# Reading an antibody interface with a DUF7417 domain-containing protein

Target, a DUF7417 domain-containing protein (possibly a single domain of it): MTDYDAIGMAEGFVDCPDEETYYKAWQHLIDTGMCWKLQGFFGRAATSMIESGVCTAAKEEKEPLKR

Starting antibody Fv: VH: QVQLVQSGAEVKKPGSSVKVSCKASGGLISINQIGWVRQAPGQGLEWVGSVYLIPRMINYARKFQGRVTITADKSSNIAYMELTSLRFEDTAVYYCARIVRYTADIEDYNSGGFMDVWGQGTTVTVSS VL: QSALTQPPSASGSPGQSVTISCTGTYNDDVNIDTISWYQQHAGKVPKLMIFEASIRASGVPDRFSGSKSGNTASLTVSGLQAEDEADYYCSSLNDDTDVFVFGGGTKLTVL

Predicted starting complex, target first:
Amino acid sequence: MTDYDAIGMAEGFVDCPDEETYYKAWQHLIDTGMCWKLQGFFGRAATSMIESGVCTAAKEEKEPLKR
Amino acid sequence: QVQLVQSGAEVKKPGSSVKVSCKASGGLISINQIGWVRQAPGQGLEWVGSVYLIPRMINYARKFQGRVTITADKSSNIAYMELTSLRFEDTAVYYCARIVRYTADIEDYNSGGFMDVWGQGTTVTVSS
Amino acid sequence: QSALTQPPSASGSPGQSVTISCTGTYNDDVNIDTISWYQQHAGKVPKLMIFEASIRASGVPDRFSGSKSGNTASLTVSGLQAEDEADYYCSSLNDDTDVFVFGGGTKLTVL
């Protein structure tokens, strides 16, 4: 999943077909640290998703998503 | 395509409450942010608040803090806005809309938001 | 008052161009770079016309254009048609609060 695809789905600008794909988009933004570099909405949303358990924090790298 | 269909017109007395529904089709309410905008007769558009189930985020305009509750039900695919302690000035058309964000340049971290899909509106009349 | 200021009215004759301004106030959290514009015909729902200050929404004719300069966003309607007679609202998202702000609206009359 590219950075652009993950951002687009997390924004709602790119239609996301289901919740599983939506969680993967957000997990990508978390794993890459992108969610903390974008506007404050993304950081707040990522925090909420980690706290609820639908996503996991990116700790000292887990394997990057393979292509 | 996402479509939003709202509940019918309501006539309410001062001091009562109203709950407006907004049913989504062609998309999942659970992963779409839904906002609420109202418009009093002859007046402009006014933000009320929003709900996002995943991530869990709820925001209210300061003017409505304490009187408004915005919720969504994943299983029915319906968002709700409840306004309590109704006053005559709460007479308005209440719209739900899907909120979309857009990041023009990920290097500049400059992103905005807009409402691309709107419900048909629900007229709420507060009258004694 | 809104943090976004619009003129209350604007007018033009068929075929002419009209520009509607949307100005942020000095100490606001509004971001002019990300302004969206909505068209509302009398008795109808608002319709998204422009987002990110200058990007046309799907299906919006290219005679509608958005621009920005300084602390002012502008909506320009060229080749005016009778159907363009409507109220026009600018809006900005406050990223810190996730709250939208609307301008007061501009009633566009086609003469």

The site combined an acidic stretch of the target, including E11, D15, D18 and E19, with the aromatic rings of F13 and Y22. It continued across the L38–Q39 loop to a helix bearing F41, R44, A45 and M49.

Antibody residues are marked HC for the heavy chain or LC for the light chain and numbered sequentially along each; unmarked residues belong to the target. All structures and outcomes were computational predictions, judged at the interface, and none was measured. Each variant was compared with the baseline, the best design up to that point.

## The heavy-chain loops over E11, Y22 and F41

The predicted effect of HC R101S on binding was strongly unfavorable. This CDR-H3 arginine had packed against E11 and F41 while its backbone hydrogen-bonded to that of E11. With serine, the complex could not be modeled reliably, so there were no new contacts to inspect. The long, charged side chain probably supplied something that serine could not, and arginine stayed.

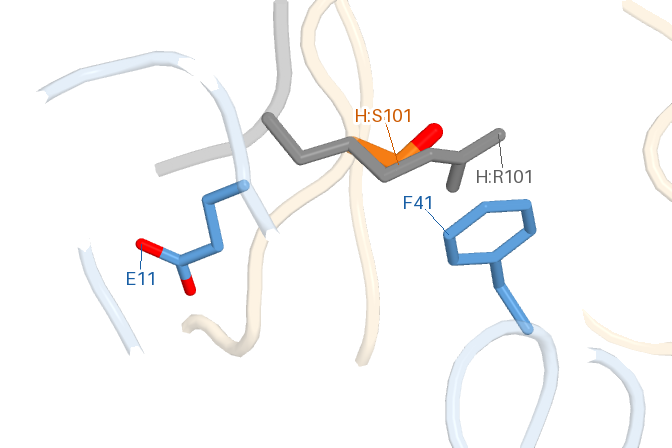
HC R101S is shown beside E11 and F41, with the old side chain in gray, the new one in orange and target residues in blue. Only one of the repeated predictions is pictured each time, with dashes for its possible hydrogen bonds; some don't hold up in repeat predictions, and the text doesn't count them.

Against the baseline, HC I31M roughly tied on predicted affinity. In CDR-H1, isoleucine had rested on C16, E19 and Y22, and methionine exchanged C16 for D18. Nearby, HC L28 reached E19, and HC I54 traded packing on Y22 for M49. This patch seemed to accept either hydrophobic side chain, and the baseline stood.

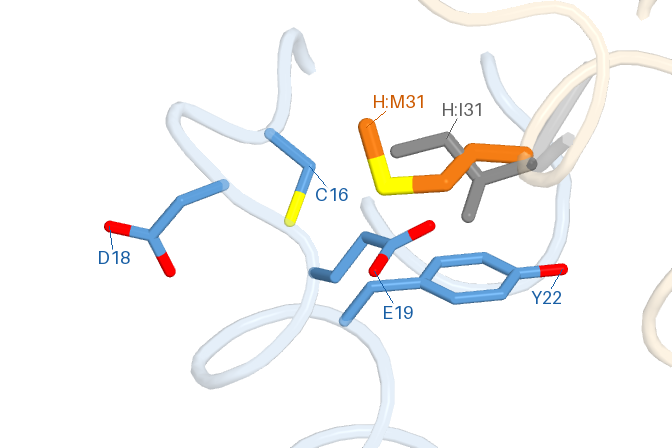
HC I31M is shown with C16, D18, E19 and Y22.

Modeling suggested that, with HC L28F/I99G/Y109W, the antibody retained about the same affinity. Phenylalanine at HC 28 lay against D18 as leucine had, and HC 99 had no steady contact in either form. HC Y109 had packed on L38 and made a backbone hydrogen bond to Q39, whereas tryptophan only grazed K37, L38 and Q39. HC Y52 also lost its hydrogen bonds to the target. The contacts did not explain the tie, and the changes were not kept.

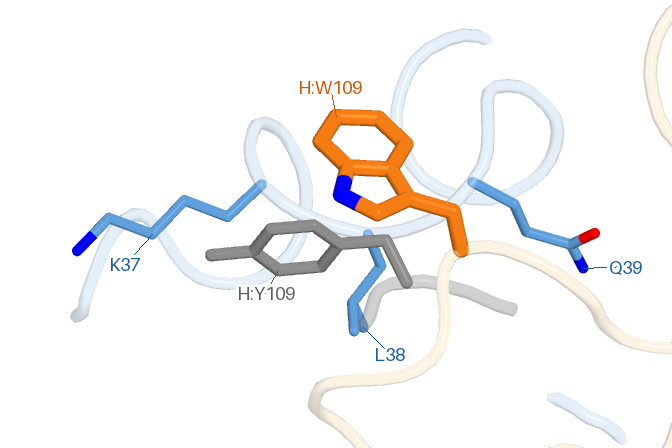
HC Y109W is shown beside K37, L38 and Q39.

As a result of HC Y52L, predicted affinity increased. The CDR-H2 tyrosine had hydrogen-bonded to Y22 and the A10 backbone and packed against Y22 and F41. Leucine kept only the F41 contact, but HC I54 gained packing on E19 and M49, and HC P55 on S48, although HC R56 lost its backbone bond to S48. A smaller nonpolar residue may have let the loop settle better. Interface hydrogen bonds replace bonds to water, so giving them up can cost little. This variant became the baseline.

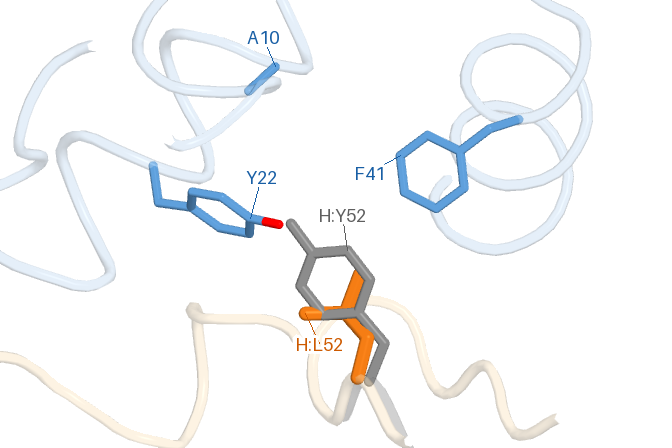
HC Y52L is shown with A10, Y22 and F41.

## CDR-H3 between F13 and Q39

For HC Y102H/N110Y/G112N, the computed effect on binding was favorable. Histidine at HC 102 preserved the ring contact with F13, HC 110 remained without a steady partner, and asparagine at HC 112 only brushed Q39, as glycine had. HC T103 gained packing against I7. A subtle shift of the loop was plausible, but no single change could be credited. All three were carried forward.

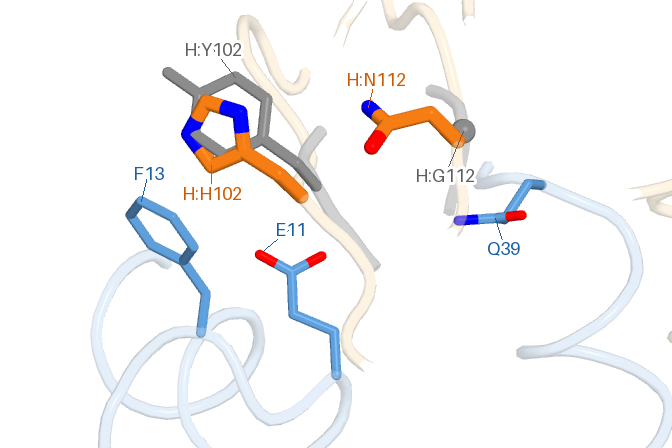
HC Y102H and HC G112N are shown with E11, F13 and Q39.

HC S30A/V100Y/S111L lost to the baseline on predicted affinity. Alanine at HC 30 gave up serine's hydrogen bond to E19, and HC I31 and HC I54 also lost their packing there. HC V100 had fitted against G12 and F13, while the bulkier tyrosine merely skimmed E11 and G12. Leucine at HC 111 bonded to Q39 through its backbone and added packing on Q39 and F41, apparently too little to compensate. The variant was dropped.

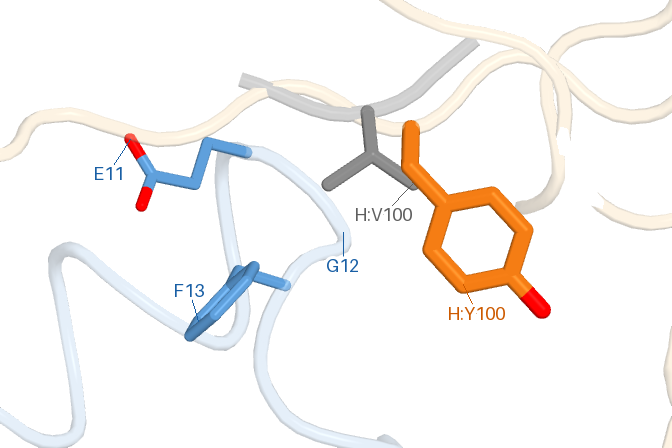
HC V100Y is shown beside E11, G12 and F13.

Modeling suggested that HC I31L/R101Y/T103Y/Y109R cost the antibody a great deal of affinity. Leucine at HC 31 shifted from C16 to D18, and tyrosine at HC 101 kept the E11 backbone bond and F41 packing but removed a positive charge. Tyrosine at HC 103 reached L38 while sacrificing threonine's side-chain hydrogen bond to E11. Arginine at HC 109 lost the ring's packing along K37, L38 and Q39. Any of these could have contributed, and none was kept.

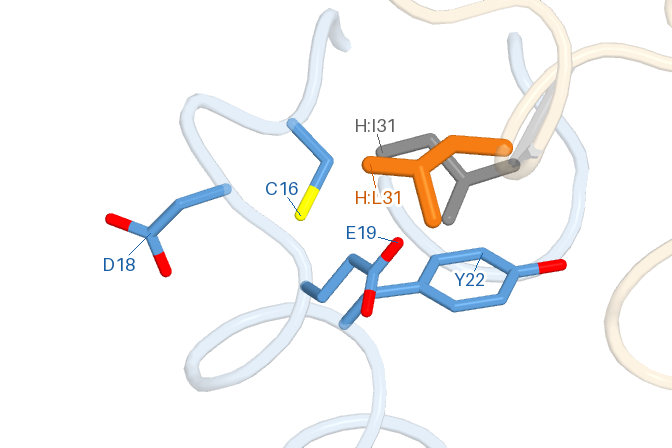
HC I31L is shown with C16, D18, E19 and Y22.

After HC R98F, predicted affinity held about level. The arginine had formed a salt bridge with D15, whereas phenylalanine found no lasting contact. Packing of HC V100 on G12 and HC Y109 on L38 also lapsed. The salt bridge seemed to contribute little overall, as can happen when water competes for the charges. The baseline kept its arginine.

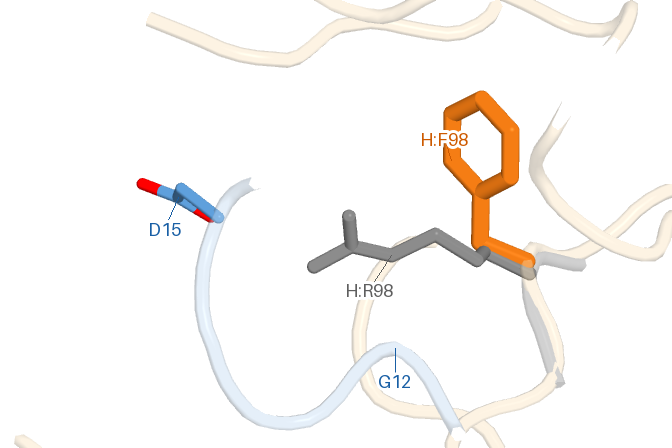
HC R98F is shown with G12 and D15.

## Around Q39 and the F41 helix

The modeled effect of HC N32Q/D105S/Y110N/S111R on binding was favorable. Neither HC 32 nor HC 105 contacted the target steadily, before or after. The restored asparagine at HC 110 came lightly against Q39, and arginine at HC 111 replaced serine's hydrogen bond to Q39 with a glancing contact. These contacts did not explain the gain. Removing an aspartate and adding an arginine may have suited the acidic target, although neither change was isolated. The whole set entered the baseline.

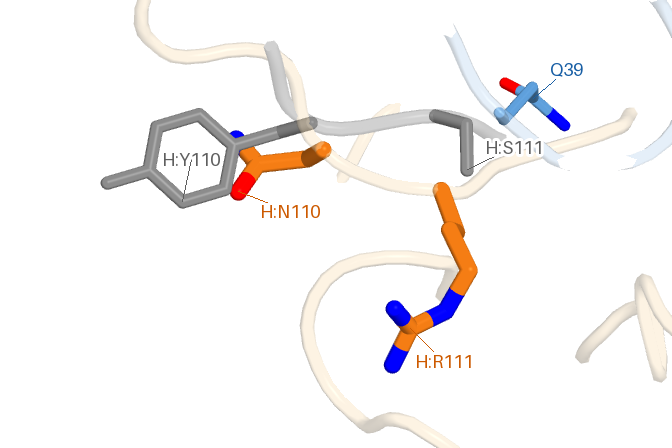
HC S111R and HC Y110N are shown near Q39.

Against that baseline, HC L52N/M57R/H102R/R111K lost heavily on predicted affinity. Polar asparagine at HC 52 gave up leucine's contact with F41. Arginine at HC 57 kept F41 but lost A45 and brought a positive charge close to R44. Arginine at HC 102 retained F13 and gained a salt bridge to E11 and a backbone bond to Q39, while HC 111 stayed marginal. Poorer hydrophobic packing and charge repulsion probably outweighed the new bonds, and the variant was set aside.

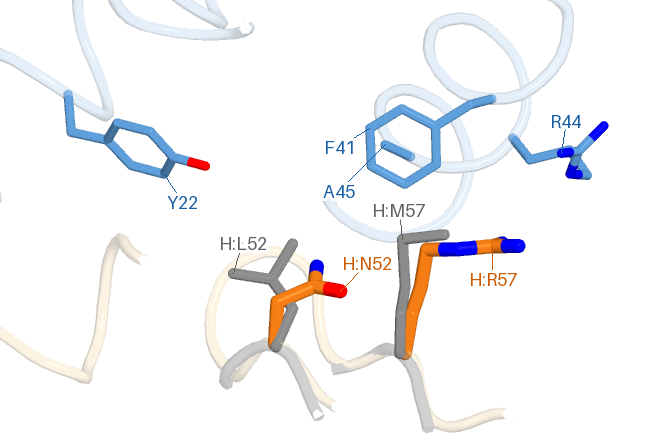
HC M57R and HC L52N are shown with Y22, F41, R44 and A45.

Modeling suggested that, upon LC L93N, the antibody lost affinity. Neither residue at this CDR-L3 position had a steady target contact, so the interface offered no direct explanation. Leucine may have supported the surrounding loops in a way that polar asparagine could not, and it was retained.

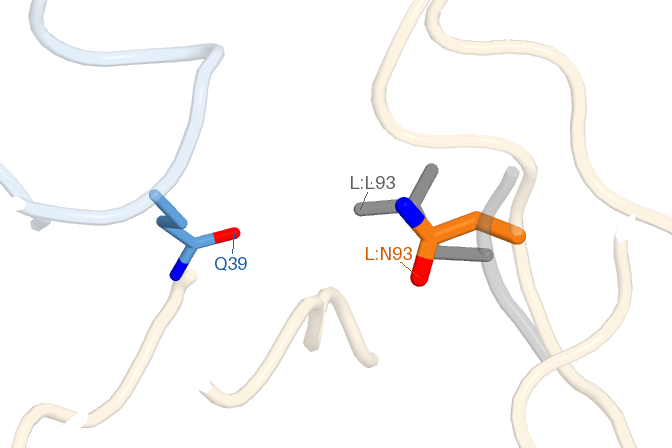
LC L93N is shown with Q39.

With HC N110K, computed affinity stayed about the same. Lysine, like asparagine, scarcely reached Q39. Extra positive charge was therefore no general recipe for improvement, and the baseline was unchanged.

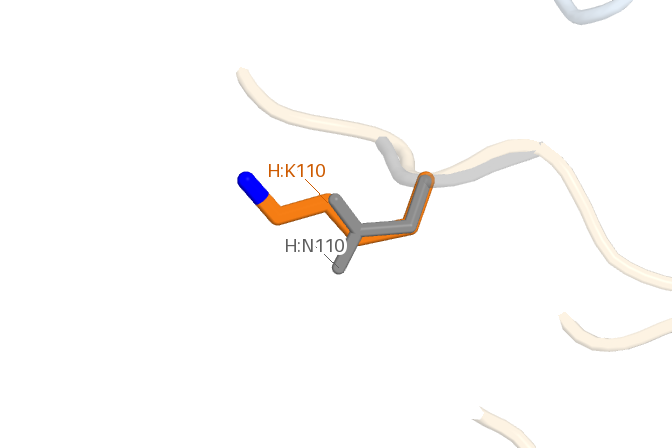
HC N110K is shown with no target residue near enough to be drawn.

## CDR-H3 and its neighbors across E11, Y22 and Q39

The predicted effect of HC I31V/R98Q/R101Y was strongly unfavorable. The shorter valine at HC 31 lost C16, and glutamine at HC 98 lost the D15 salt bridge. Tyrosine at HC 101 preserved the backbone bond but packed on E11 instead of Q39 and F41. HC R111 also moved onto F41, near the like charge of R44. Since losing the salt bridge had been tolerated earlier, HC R101Y was the likelier cause, though it was not tested alone. The set was discarded.

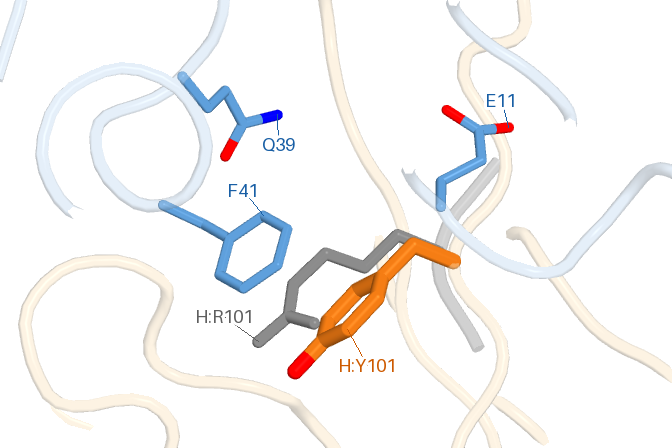
HC R101Y is shown with E11, Q39 and F41.

HC I54L/R101H/Y109R/N112A fell far behind the baseline on predicted affinity. Leucine at HC 54 kept Y23 and the backbone bond to Y22 but lost packing on Y22 and M49. Histidine at HC 101 packed on E11 in place of Q39 and F41. Arginine at HC 109 stayed on Q39 and bonded to the K37 backbone but left L38. Alanine removed the hydrogen bonds that HC N112 made to Q39 in this baseline. The damage could not be assigned to one change, and none was adopted.

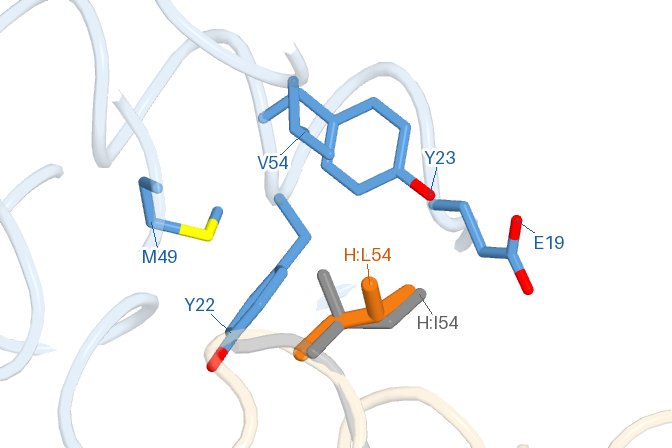
HC I54L is shown with E19, Y22, Y23 and M49.

Modeling indicated that HC R101I sharply reduced affinity. Isoleucine kept the E11 backbone bond and the F41 contact, and packed on E11 while losing Q39. Hydrophobic packing and the backbone bond were thus apparently insufficient. Arginine's reach, or its charge near an acidic surface, could account for this result and those with serine, tyrosine and histidine, although no salt bridge was seen. Arginine remained.

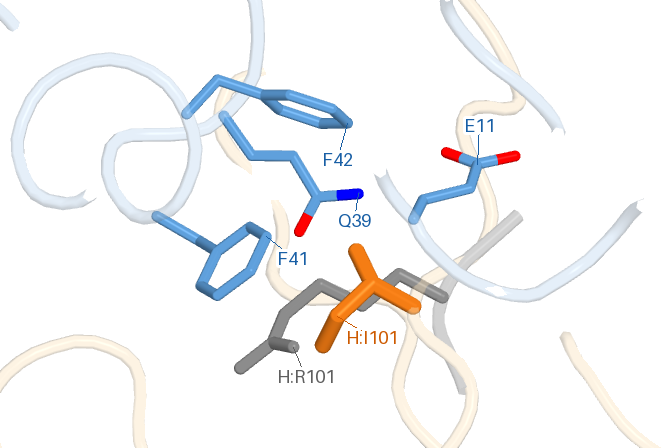
HC R101I is shown with E11, Q39, F41 and F42.

As a result of HC A104P/S105D/N112G, predicted affinity decreased. Glycine at HC 112 exchanged asparagine's hydrogen bonds to Q39 for a faint contact. HC 104 and HC 105 had no steady target contact in either form, but proline could have constrained the loop, and aspartate restored a negative charge. These effects could not be separated, and the baseline stood.

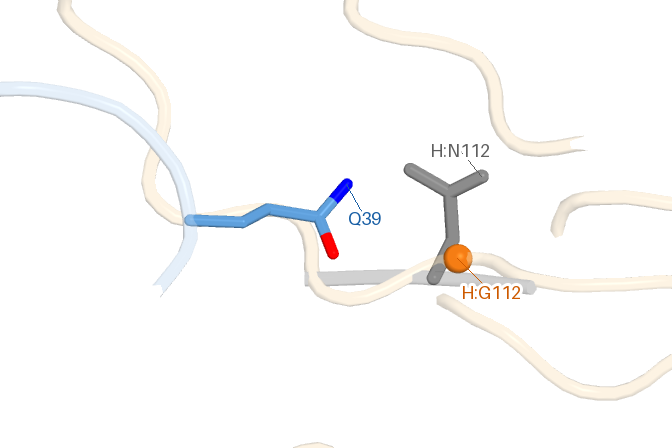
HC N112G is shown beside Q39.

## The whole interface

The best design carried HC N32Q/Y52L/Y102H/D105S/S111R/G112N. It was predicted to bind far better than the starting antibody, and its interface was modeled with confidence.

Its sequence: VH: QVQLVQSGAEVKKPGSSVKVSCKASGGLISIQQIGWVRQAPGQGLEWVGSVLLIPRMINYARKFQGRVTITADKSSNIAYMELTSLRFEDTAVYYCARIVRHTASIEDYNRNGFMDVWGQGTTVTVSS VL: QSALTQPPSASGSPGQSVTISCTGTYNDDVNIDTISWYQQHAGKVPKLMIFEASIRASGVPDRFSGSKSGNTASLTVSGLQAEDEADYYCSSLNDDTDVFVFGGGTKLTVL

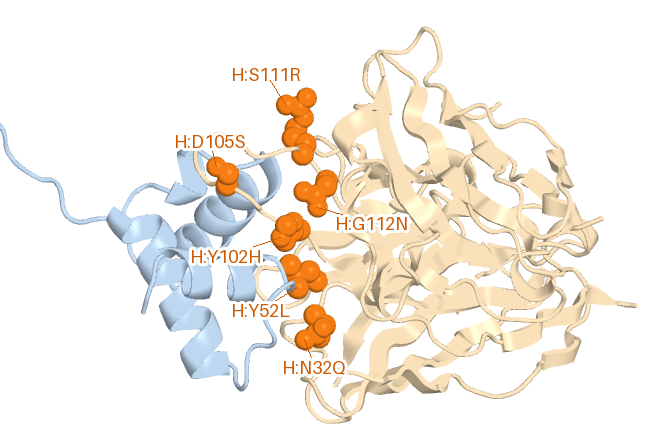
The whole complex is shown with the target in pale blue, the antibody in pale orange and side chains that differ from the start as orange spheres.

The predictions most clearly favored arginine at HC 101, lying against Q39 and F41 with its backbone bonded to E11. Every variant that replaced it fared far worse. At F41 they also favored the compact, nonpolar leucine over tyrosine at HC 52, beside a hydrophobic surface formed by HC I54, HC P55 and HC M57.

Grouped changes gave weaker support for small hydroxyl side chains at HC 30 and HC 103 to bond with E19 and E11, a small hydrophobe at HC 100 against G12 and F13, an aromatic ring at HC 109 by L38, and asparagine at HC 112 by Q39. HC 31, HC 98 and HC 110 each tolerated a substitution. The salt bridges from HC K74 to E19 and LC D98 to R44 were present in the best design but were never tested.

The predictions argued against making the CDR-H2 patch polar, placing positive charge beside R44, or putting a polar residue in place of LC L93. Overall, they favored nonpolar packing on the F41 helix, together with a less acidic CDR-H3 that kept HC R101 and its loop's hydrogen bonds to E11 and Q39.